Design review: a three-helix-face minibinder against a lipocalin-family protein

The most distinctive residue of this site is a phenylalanine on one of the target's loops, a large greasy ring just before a short polar stretch bounded by two cysteines. The target is an apolipoprotein D and lipocalin family protein from Cyclobacteriaceae, and the chain used may be only one domain of it. Lipocalins are typically small barrels of β-strands that carry greasy molecules. The binder is a 76-residue helical minibinder. Every gain, loss and tie reported below, like every structure, is a computational estimate and not a measurement.

Target sequence: MKKILFVVLLALPILTACKEDEKPDEEAFIFGQWNLQCEGNCIQIYKFEGGKLYEDNMRSFREAPIIVYKTTPMDSRYWALGQELEDSFPKDYLMPRGLQFIACSNCVEEGGYYLAFEREAEIIWWQVGRIPELWPEEIRPFMEKMIETMRQFPPQQ

Starting binder sequence: GLTEEEINEIFKDFGKDPKKNKELFEEIFKKLGISKPPAERLQELVEKVAKKEKLSKEELAQFFFLQQVVYYEERQ

Modelled complex:
């Protein structure tokens, strides 16, 4: 992570004109699920960034190798749910275990849950399987909350 | 093929110190058997998915890892 992106800024370019600092890097919290083998919409992934929630703009990884997000945020009534979910993320357990497959024995066949933090050119991700009995206890409350939260979102079109 | 534990062992140090991630790419490529340019290999995996070919666990790990590598390189 860059501590300073060419002399960082907190507001508008005009606000820091004397320094010409760039805005601080925004961290995005990414969460959702995917399946390579399904019919129809095979991806349900969201990005929480800058206090706003964005849904993916793709139906499957057959369409694009990298997750693409809509540029228009979801209805503002959903944004707080994204923040609440990020606040509950089990960082003490997961951050030392980045880029890990967790209880993912059937992920090739059934897909999985995707979690990530992204900023600039850095990403740390976790792939979690779909067999809840196999989840580590440290992530279970979060995973249950994430799934319930996602059920509150409108169907993707 | 590699087990989930063996795959995770390959990645164990990645992401712990972002400044070292570049140095780890080559080591990870070697352990995963990736000898092609990252974008080329990623495209091969996308094509397998498009043809509804089943990925191995190794290839699934490559798929998500290479997304990050390509993402990183595009922002350099």
């Amino acid at each position: 992570m860059k501590k300073i992106l060419f002399v960082v800024l907190l507001a508008l370019p005009i606000l820091t004109a004397c320094k010409e600092d760039e805005k601080p890097d925004e961290e995005a919290f990414i969460f959702g699920q995917w399946n390579l083998q399904c019919e129809g919409n095979c991806i349900q992934i969201y990005k929480f960034e800058g206090g706003k929630l964005y849904e993916d703009n793709m139906r499957s990884f057959r369409e694009a190798p990298i997750i693409v997000y809509k540029t228009t945020p979801m209805d503002s009534r959903y944004w707080a749910l994204g923040q609440e979910l990020e606040d509950s993320f089990p960082k003490d357990y997961l951050m030392p275990r980045g880029l890990q497959f967790i209880a993912c024995s059937n992920c090739v066949e059934e897909g999985g849950y995707y979690l990530a933090f992204e900023r600039e050119a850095e990403i740390i991700w976790w792939q979690v399987g779909r067999i809840p009995e196999l989840w580590p206890e440290e992530i279970r409350p979060f995973m249950e909350k994430m799934i319930e939260t996602m059920r509150q979102f409108p169907p993707q079109q | 093929g590699l087990t989930e534990e063996e795959i995770n062992e390959i990645f164990k140090d990645f992401g712990k110190d972002p400044k070292k991630n570049k140095e780890l790419f080559e080591e990870i490529f070697k352990k995963l058997g990736i000898s092609k340019p990252p974008a080329e290999r990623l495209q091969e995996l996308v094509e397998k998915v498009a043809k509804k070919e089943k990925l191995s666990k190794e290839e699934l790990a490559q798929f998500f890892f290479l997304q990050q590598v390509v993402y990183y390189e595009e922002r350099q």

The phenylalanine is the target's F101. In the starting model, the binder's helix 1 met it with E4, I7 and N8, and helix 4 met it with L60 and A61. E4 and N8 also hydrogen-bonded to the loop's backbone. Further along helix 4, F64 lay against the target's W34, F61, W125 and Q127. At the edge, the binder's K52 and K54 formed salt bridges with the target's E39 and E109. Each step below was judged against the incumbent, the best design so far.

The first step was R75K, near the end of helix 4, where the binder's R75 rested on the target's A121. Against the target, R75K was predicted to make for a worse binder, so the incumbent stayed. K75 had no lasting contact with the target, and Y71 lost its hydrogen bond to the target's E118. Both side chains are positive, so the loss probably owed more to shape and reach than to charge.

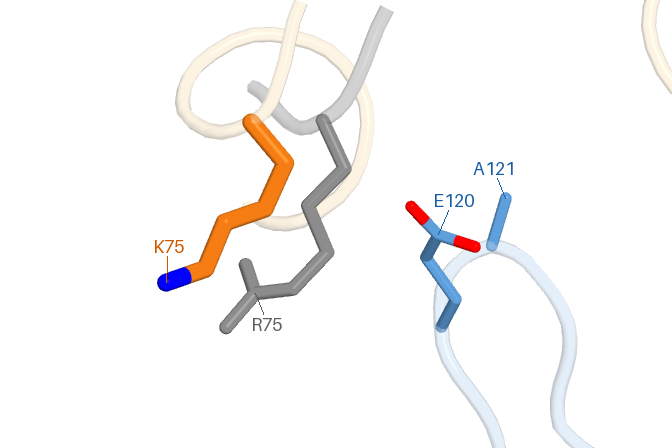
Close-up of R75K, with the old side chain in gray, the new one in orange and the target's E120 and A121 in blue. The close-ups each come from a single predicted structure, whose polar contacts are dashed; the description keeps to bonds found in a majority of the models.

The next step was L60V, in the middle of helix 4. The binder's L60 sat among the target's W34, F101, C107 and V108. The predicted interaction between the target and the L60V variant suffered badly, and the mutation was dropped. The model was too uncertain for V60's contacts to be read. Valine is greasy too, but smaller, and probably filled this pocket less well.

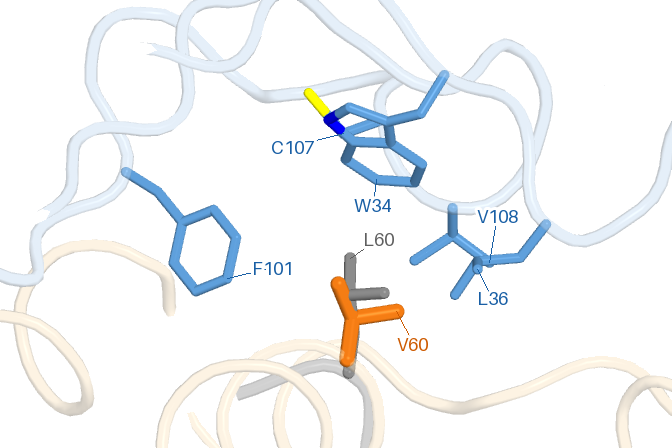
Close-up of L60V, with the target's W34, L36, F101, C107 and V108.

F64V came next, one helical turn further on, replacing the ring that lay against the target's W34, F61, W125 and Q127. Scored against the incumbent, the F64V variant was judged the worse binder by prediction, and F64 was kept. V64 still reached W34 and W125 but no longer touched F61 or Q127. The likely reason is the loss of a broad aromatic surface at an aromatic-rich patch.

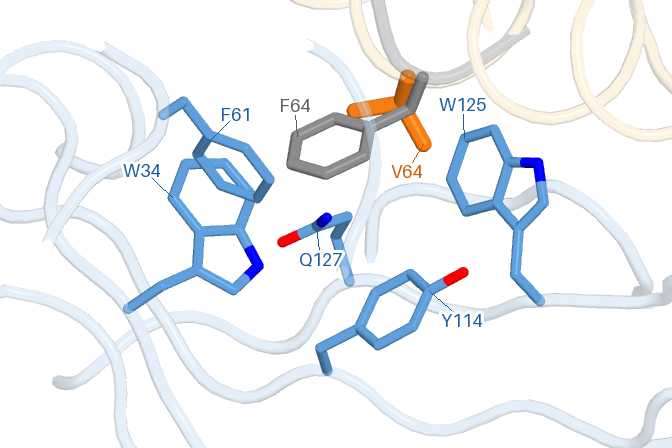
Close-up of F64V, with the target's W34, F61, Y114, W125 and Q127.

F14Y then changed a helix 1 residue that packed against the target's L99. Set against the incumbent, the variant's predicted binding was found to be superior, and F14Y was carried forward. Y14 still packed against L99, while E4 gained a hydrogen bond to the backbone of the target's S105. Y71's hydrogen bond to E118 was lost. Tyrosine keeps the ring and adds a polar group, which may suit a site that is partly greasy and partly polar.

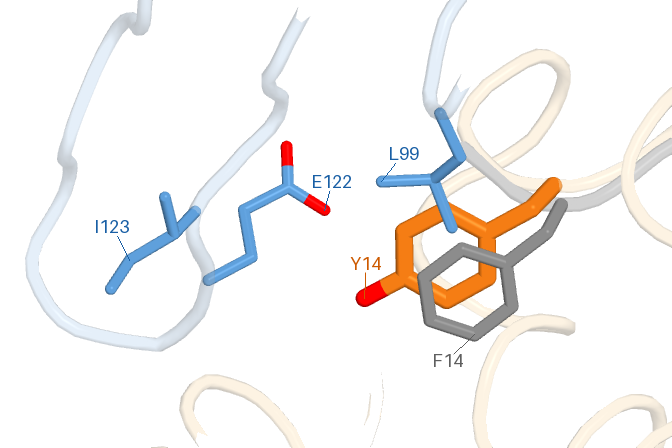
Close-up of F14Y, with the target's L99, E122 and I123.

K12I followed, also on helix 1, at a lysine with no lasting contact with the target. Should K12I be adopted, the target was predicted to be held much more weakly, so it was not. I12 made no lasting contact either, but the whole pose shifted, and E4 lost its hydrogen bond to S105. Contacts at position 12 itself do not explain so large a drop.

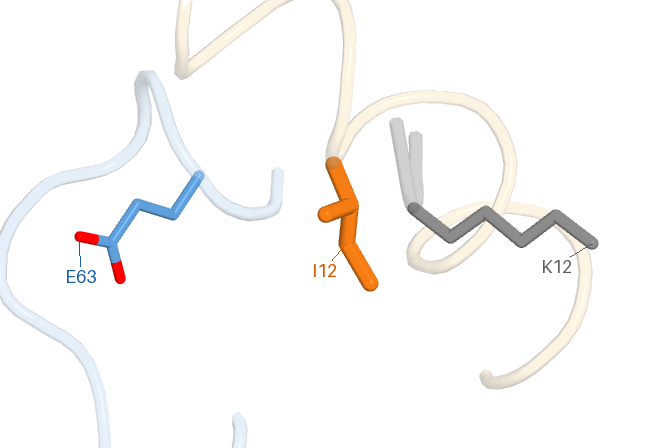
Close-up of K12I, with the old binder laid onto the new pose and the target's E63 shown.

The next step paired K52R with F65W. The binder's K52, on a loop, formed a salt bridge with the target's E39, while F65, on helix 4, made only slight contact with W125. The binder bearing both mutations was predicted to stick to the target far worse than the incumbent, and neither was kept. R52 held on to E39 and added a hydrogen bond to the backbone of C38, but it also lay near the target's R62, and like charges repel. W65 packed against L99. The model cannot say which mutation did the harm.

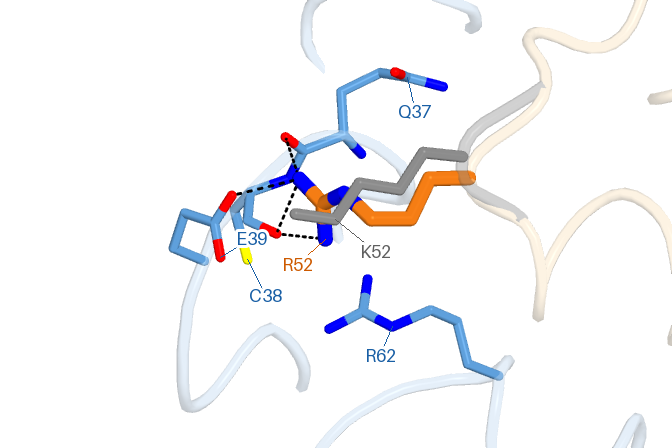
Close-up of K52R, with the target's Q37, C38, E39 and R62.

K16I returned to helix 1, where the binder's K16 just brushed the target's P96. Against the target, K16I was predicted to make for a far worse binder, and the lysine stayed. The variant gave no reliable pose, so there are no new contacts to compare. The slight contact lost does not account for the size of the fall.

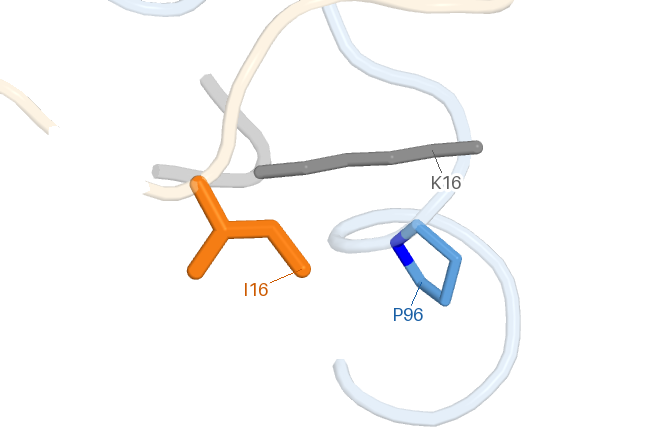
Close-up of K16I, with the variant laid onto the earlier design's pose and the target's P96 shown.

Two lysines were then replaced together, K20F and K57F. The binder's K20, on a loop, had no lasting contact with the target, and K57, on helix 4, lay only lightly near S105 and V108. The predicted interaction with the target benefited, and both mutations were carried forward. F20 still touched nothing on the target, whereas F57 packed against F101, C104 and V108. A greasy ring plausibly suits those neighbors better than a charged chain, though the pair was never separated.

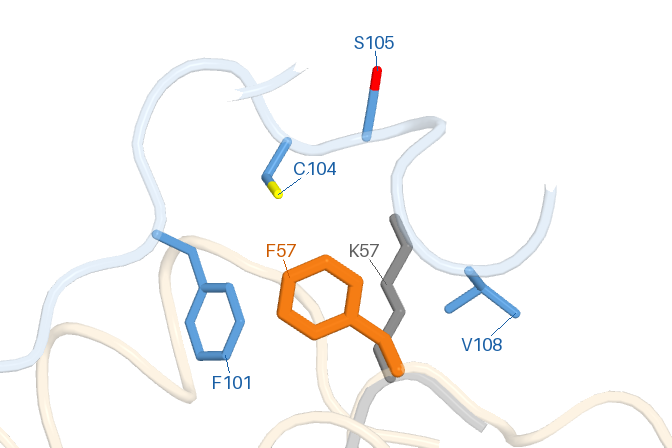
Close-up of K57F, with the target's F101, C104, S105 and V108.

E6Q removed a negative charge from helix 1, at a residue with no lasting contact with the target. Scored against the incumbent, the E6Q variant's predicted binding was judged equivalent, and the incumbent stayed. Q6 made no contact either, which fits a position facing away from the interface.

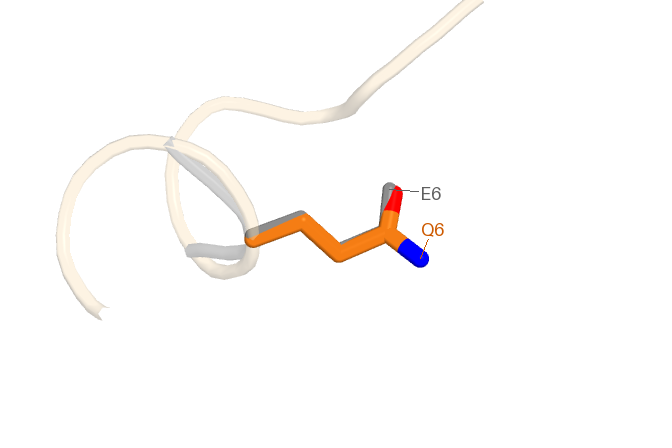
Close-up of E6Q, where no target residue is close enough to be drawn.

The next step joined P18Y to L60W. The binder's P18 packed against the target's I124, and L60 still sat among W34, F101, C107 and V108. Set against the incumbent, the double variant's predicted binding was found to be far inferior, and both mutations were dropped. Yet the contacts had grown: Y18 hydrogen-bonded to the target's E27 and packed against F117, R119 and I124, while W60 added C104 and Q127. The contacts therefore do not explain the loss. One possibility is that tryptophan was too bulky for the pocket, but P18Y may share the blame.

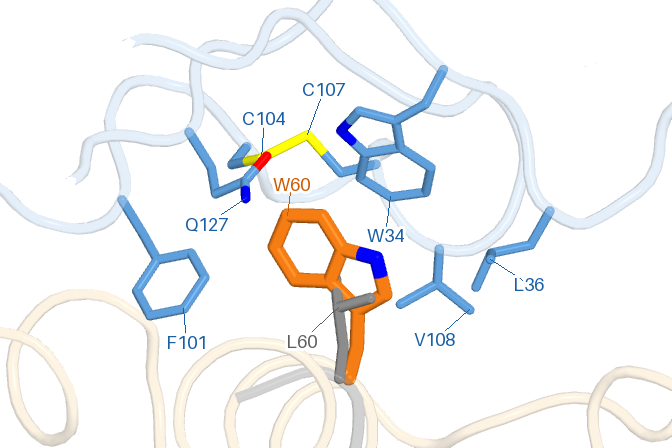
Close-up of L60W, with the target's W34, L36, F101, C104, C107, V108 and Q127.

V49E put a negative charge on helix 3, where the binder's V49 packed against the target's L36 and R62. Should V49E be adopted, the target was predicted to be held about equally tightly, so V49 remained. E49 touched the same two residues. Its attraction to the positive R62 may have offset the loss of a greasy contact with L36.

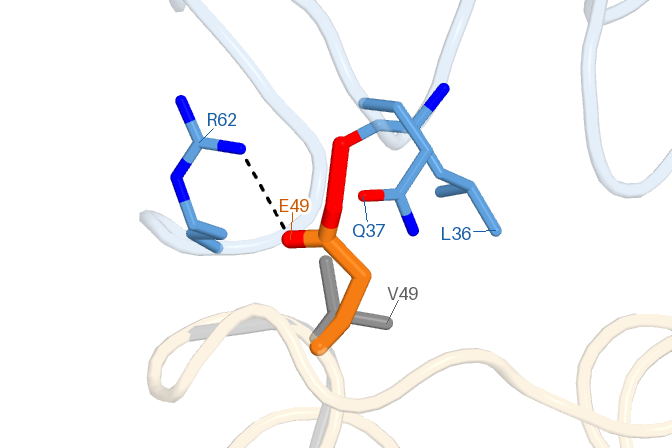
Close-up of V49E, with the target's L36, Q37 and R62.

G15R and R75H were tried together. The binder's G15, on helix 1, lay lightly near the target's M95, G98, L99 and I124, and R75 now packed against E120. The binder bearing both was predicted to stick to the target worse than the incumbent, and neither was kept. R15 packed against R97, G98, L99 and Q100 and hydrogen-bonded to the backbone of G98 and L99, while H75 had no lasting contact. Crowding two positive residues, R15 and R97, may have cost something, as may the loss of R75; the two effects cannot be told apart.

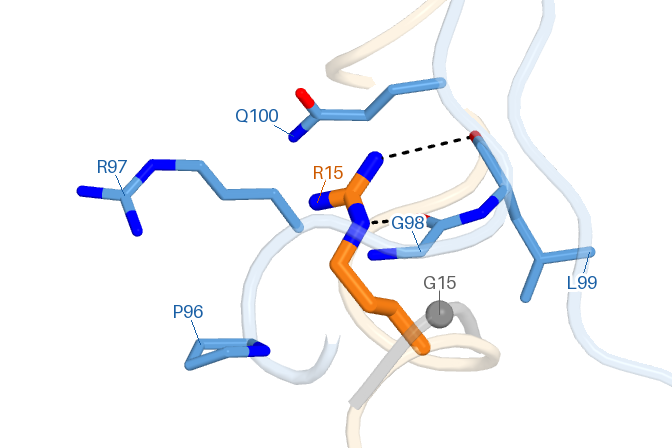
Close-up of G15R, with the target's P96, R97, G98, L99 and Q100.

E4F and Y71D were also made together. The binder's E4 packed against the target's F101 and C104 and hydrogen-bonded to the backbone of A103, C104 and S105. Y71 packed against E118, A121 and I123. Against the target, the pair was predicted to make for a far worse binder, and both were rejected. No trustworthy pose emerged. Phenylalanine cannot replace E4's side-chain hydrogen bonds, and D71 would bring a negative charge toward E118, so either change could have hurt.

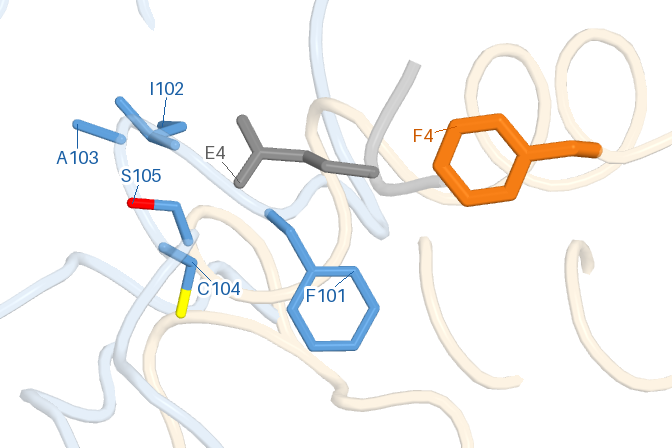
Close-up of E4F, with the variant laid onto the earlier design's pose and the target's F101, I102, A103, C104 and S105 shown.

L42I was a small change on helix 3, where the binder's L42 packed against the target's P65. The predicted interaction was essentially unaffected, and leucine stayed. I42 packed against P65 as well, as might be expected of two greasy side chains of equal size.

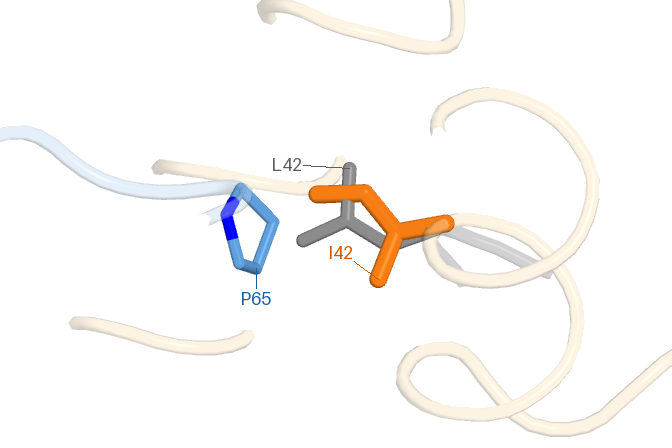
Close-up of L42I, with the target's P65.

F11I and Y14W then altered helix 1 together. The binder's F11 packed against the target's L99 and W125, and Y14 against L99. Scored against the incumbent, the double variant's predicted binding was judged equivalent, and neither mutation was adopted. I11 moved to Q100, while W14 packed against Q100, I124 and W125. The larger ring at 14 may have made up for the smaller residue at 11, though the two were not tested apart.

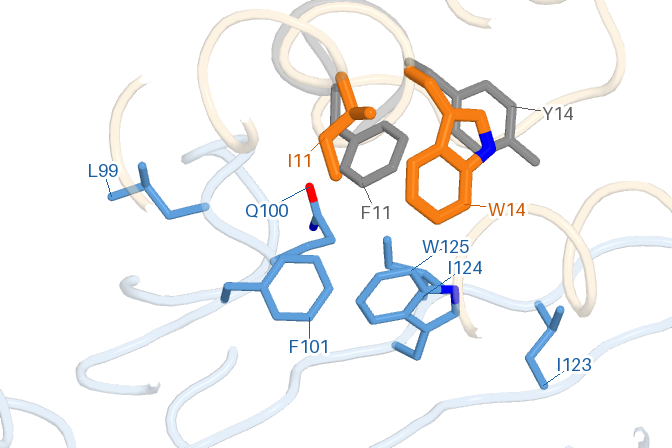
Close-up of F11I and Y14W, with the target's L99, Q100, F101, I123, I124 and W125.

Q68A shortened a helix 4 side chain that packed against the target's I123 and hydrogen-bonded to its backbone. Set against the incumbent, the variant's predicted binding was found to be superior, and Q68A was carried forward. A68 made only slight contact with I123 and W125, but nearby F64 gained packing against Y114 and a hydrogen bond from its own backbone to W125. The smaller side chain may have let its neighbors settle closer.

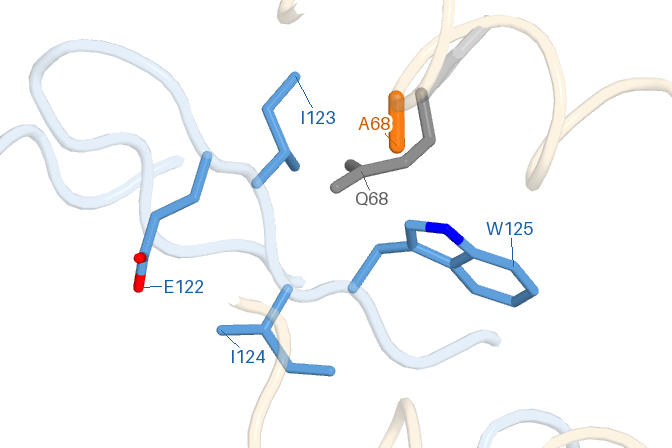
Close-up of Q68A, with the target's E122, I123, I124 and W125.

The best design overall therefore carried F14Y, K20F, K57F and Q68A, and was predicted to bind far better than the starting design.

Final binder sequence: GLTEEEINEIFKDYGKDPKFNKELFEEIFKKLGISKPPAERLQELVEKVAKKEKLSFEELAQFFFLQAVVYYEERQ

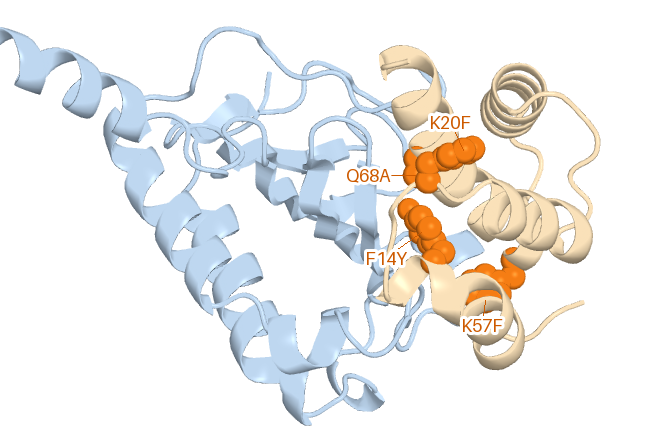
The whole final complex, with the target in pale blue, the binder in pale orange and the side chains that differ from the start as orange spheres.

For this target, the predictions favored a greasy core with polar anchors around it. Position 60 appeared to want leucine: valine did far worse, and tryptophan did far worse in company with P18Y. Position 64 favored phenylalanine over valine against the target's aromatic patch. Position 14 favored tyrosine over phenylalanine, and an aromatic side chain at 57 looked promising beside F101, C104 and V108, though it arrived with K20F. Position 68 favored small alanine over glutamine, despite the hydrogen bond given up.

Around that core, E4 is worth keeping for its side-chain hydrogen bonds to the loop after F101, and Y71 for its packing, although they were only replaced together. Arginine at 75 was favored over lysine, and histidine there also fared worse, alongside G15R. K52 already paired with E39, and its replacement by arginine was never judged apart from F65W. Positions 6, 42 and 49 tolerated the single changes tried. The clearest things to avoid were a smaller residue at 60 or 64 and isoleucine in place of K12 or K16. More contacts did not guarantee a better prediction, so the fit of the whole interface deserves as much attention as any new touch.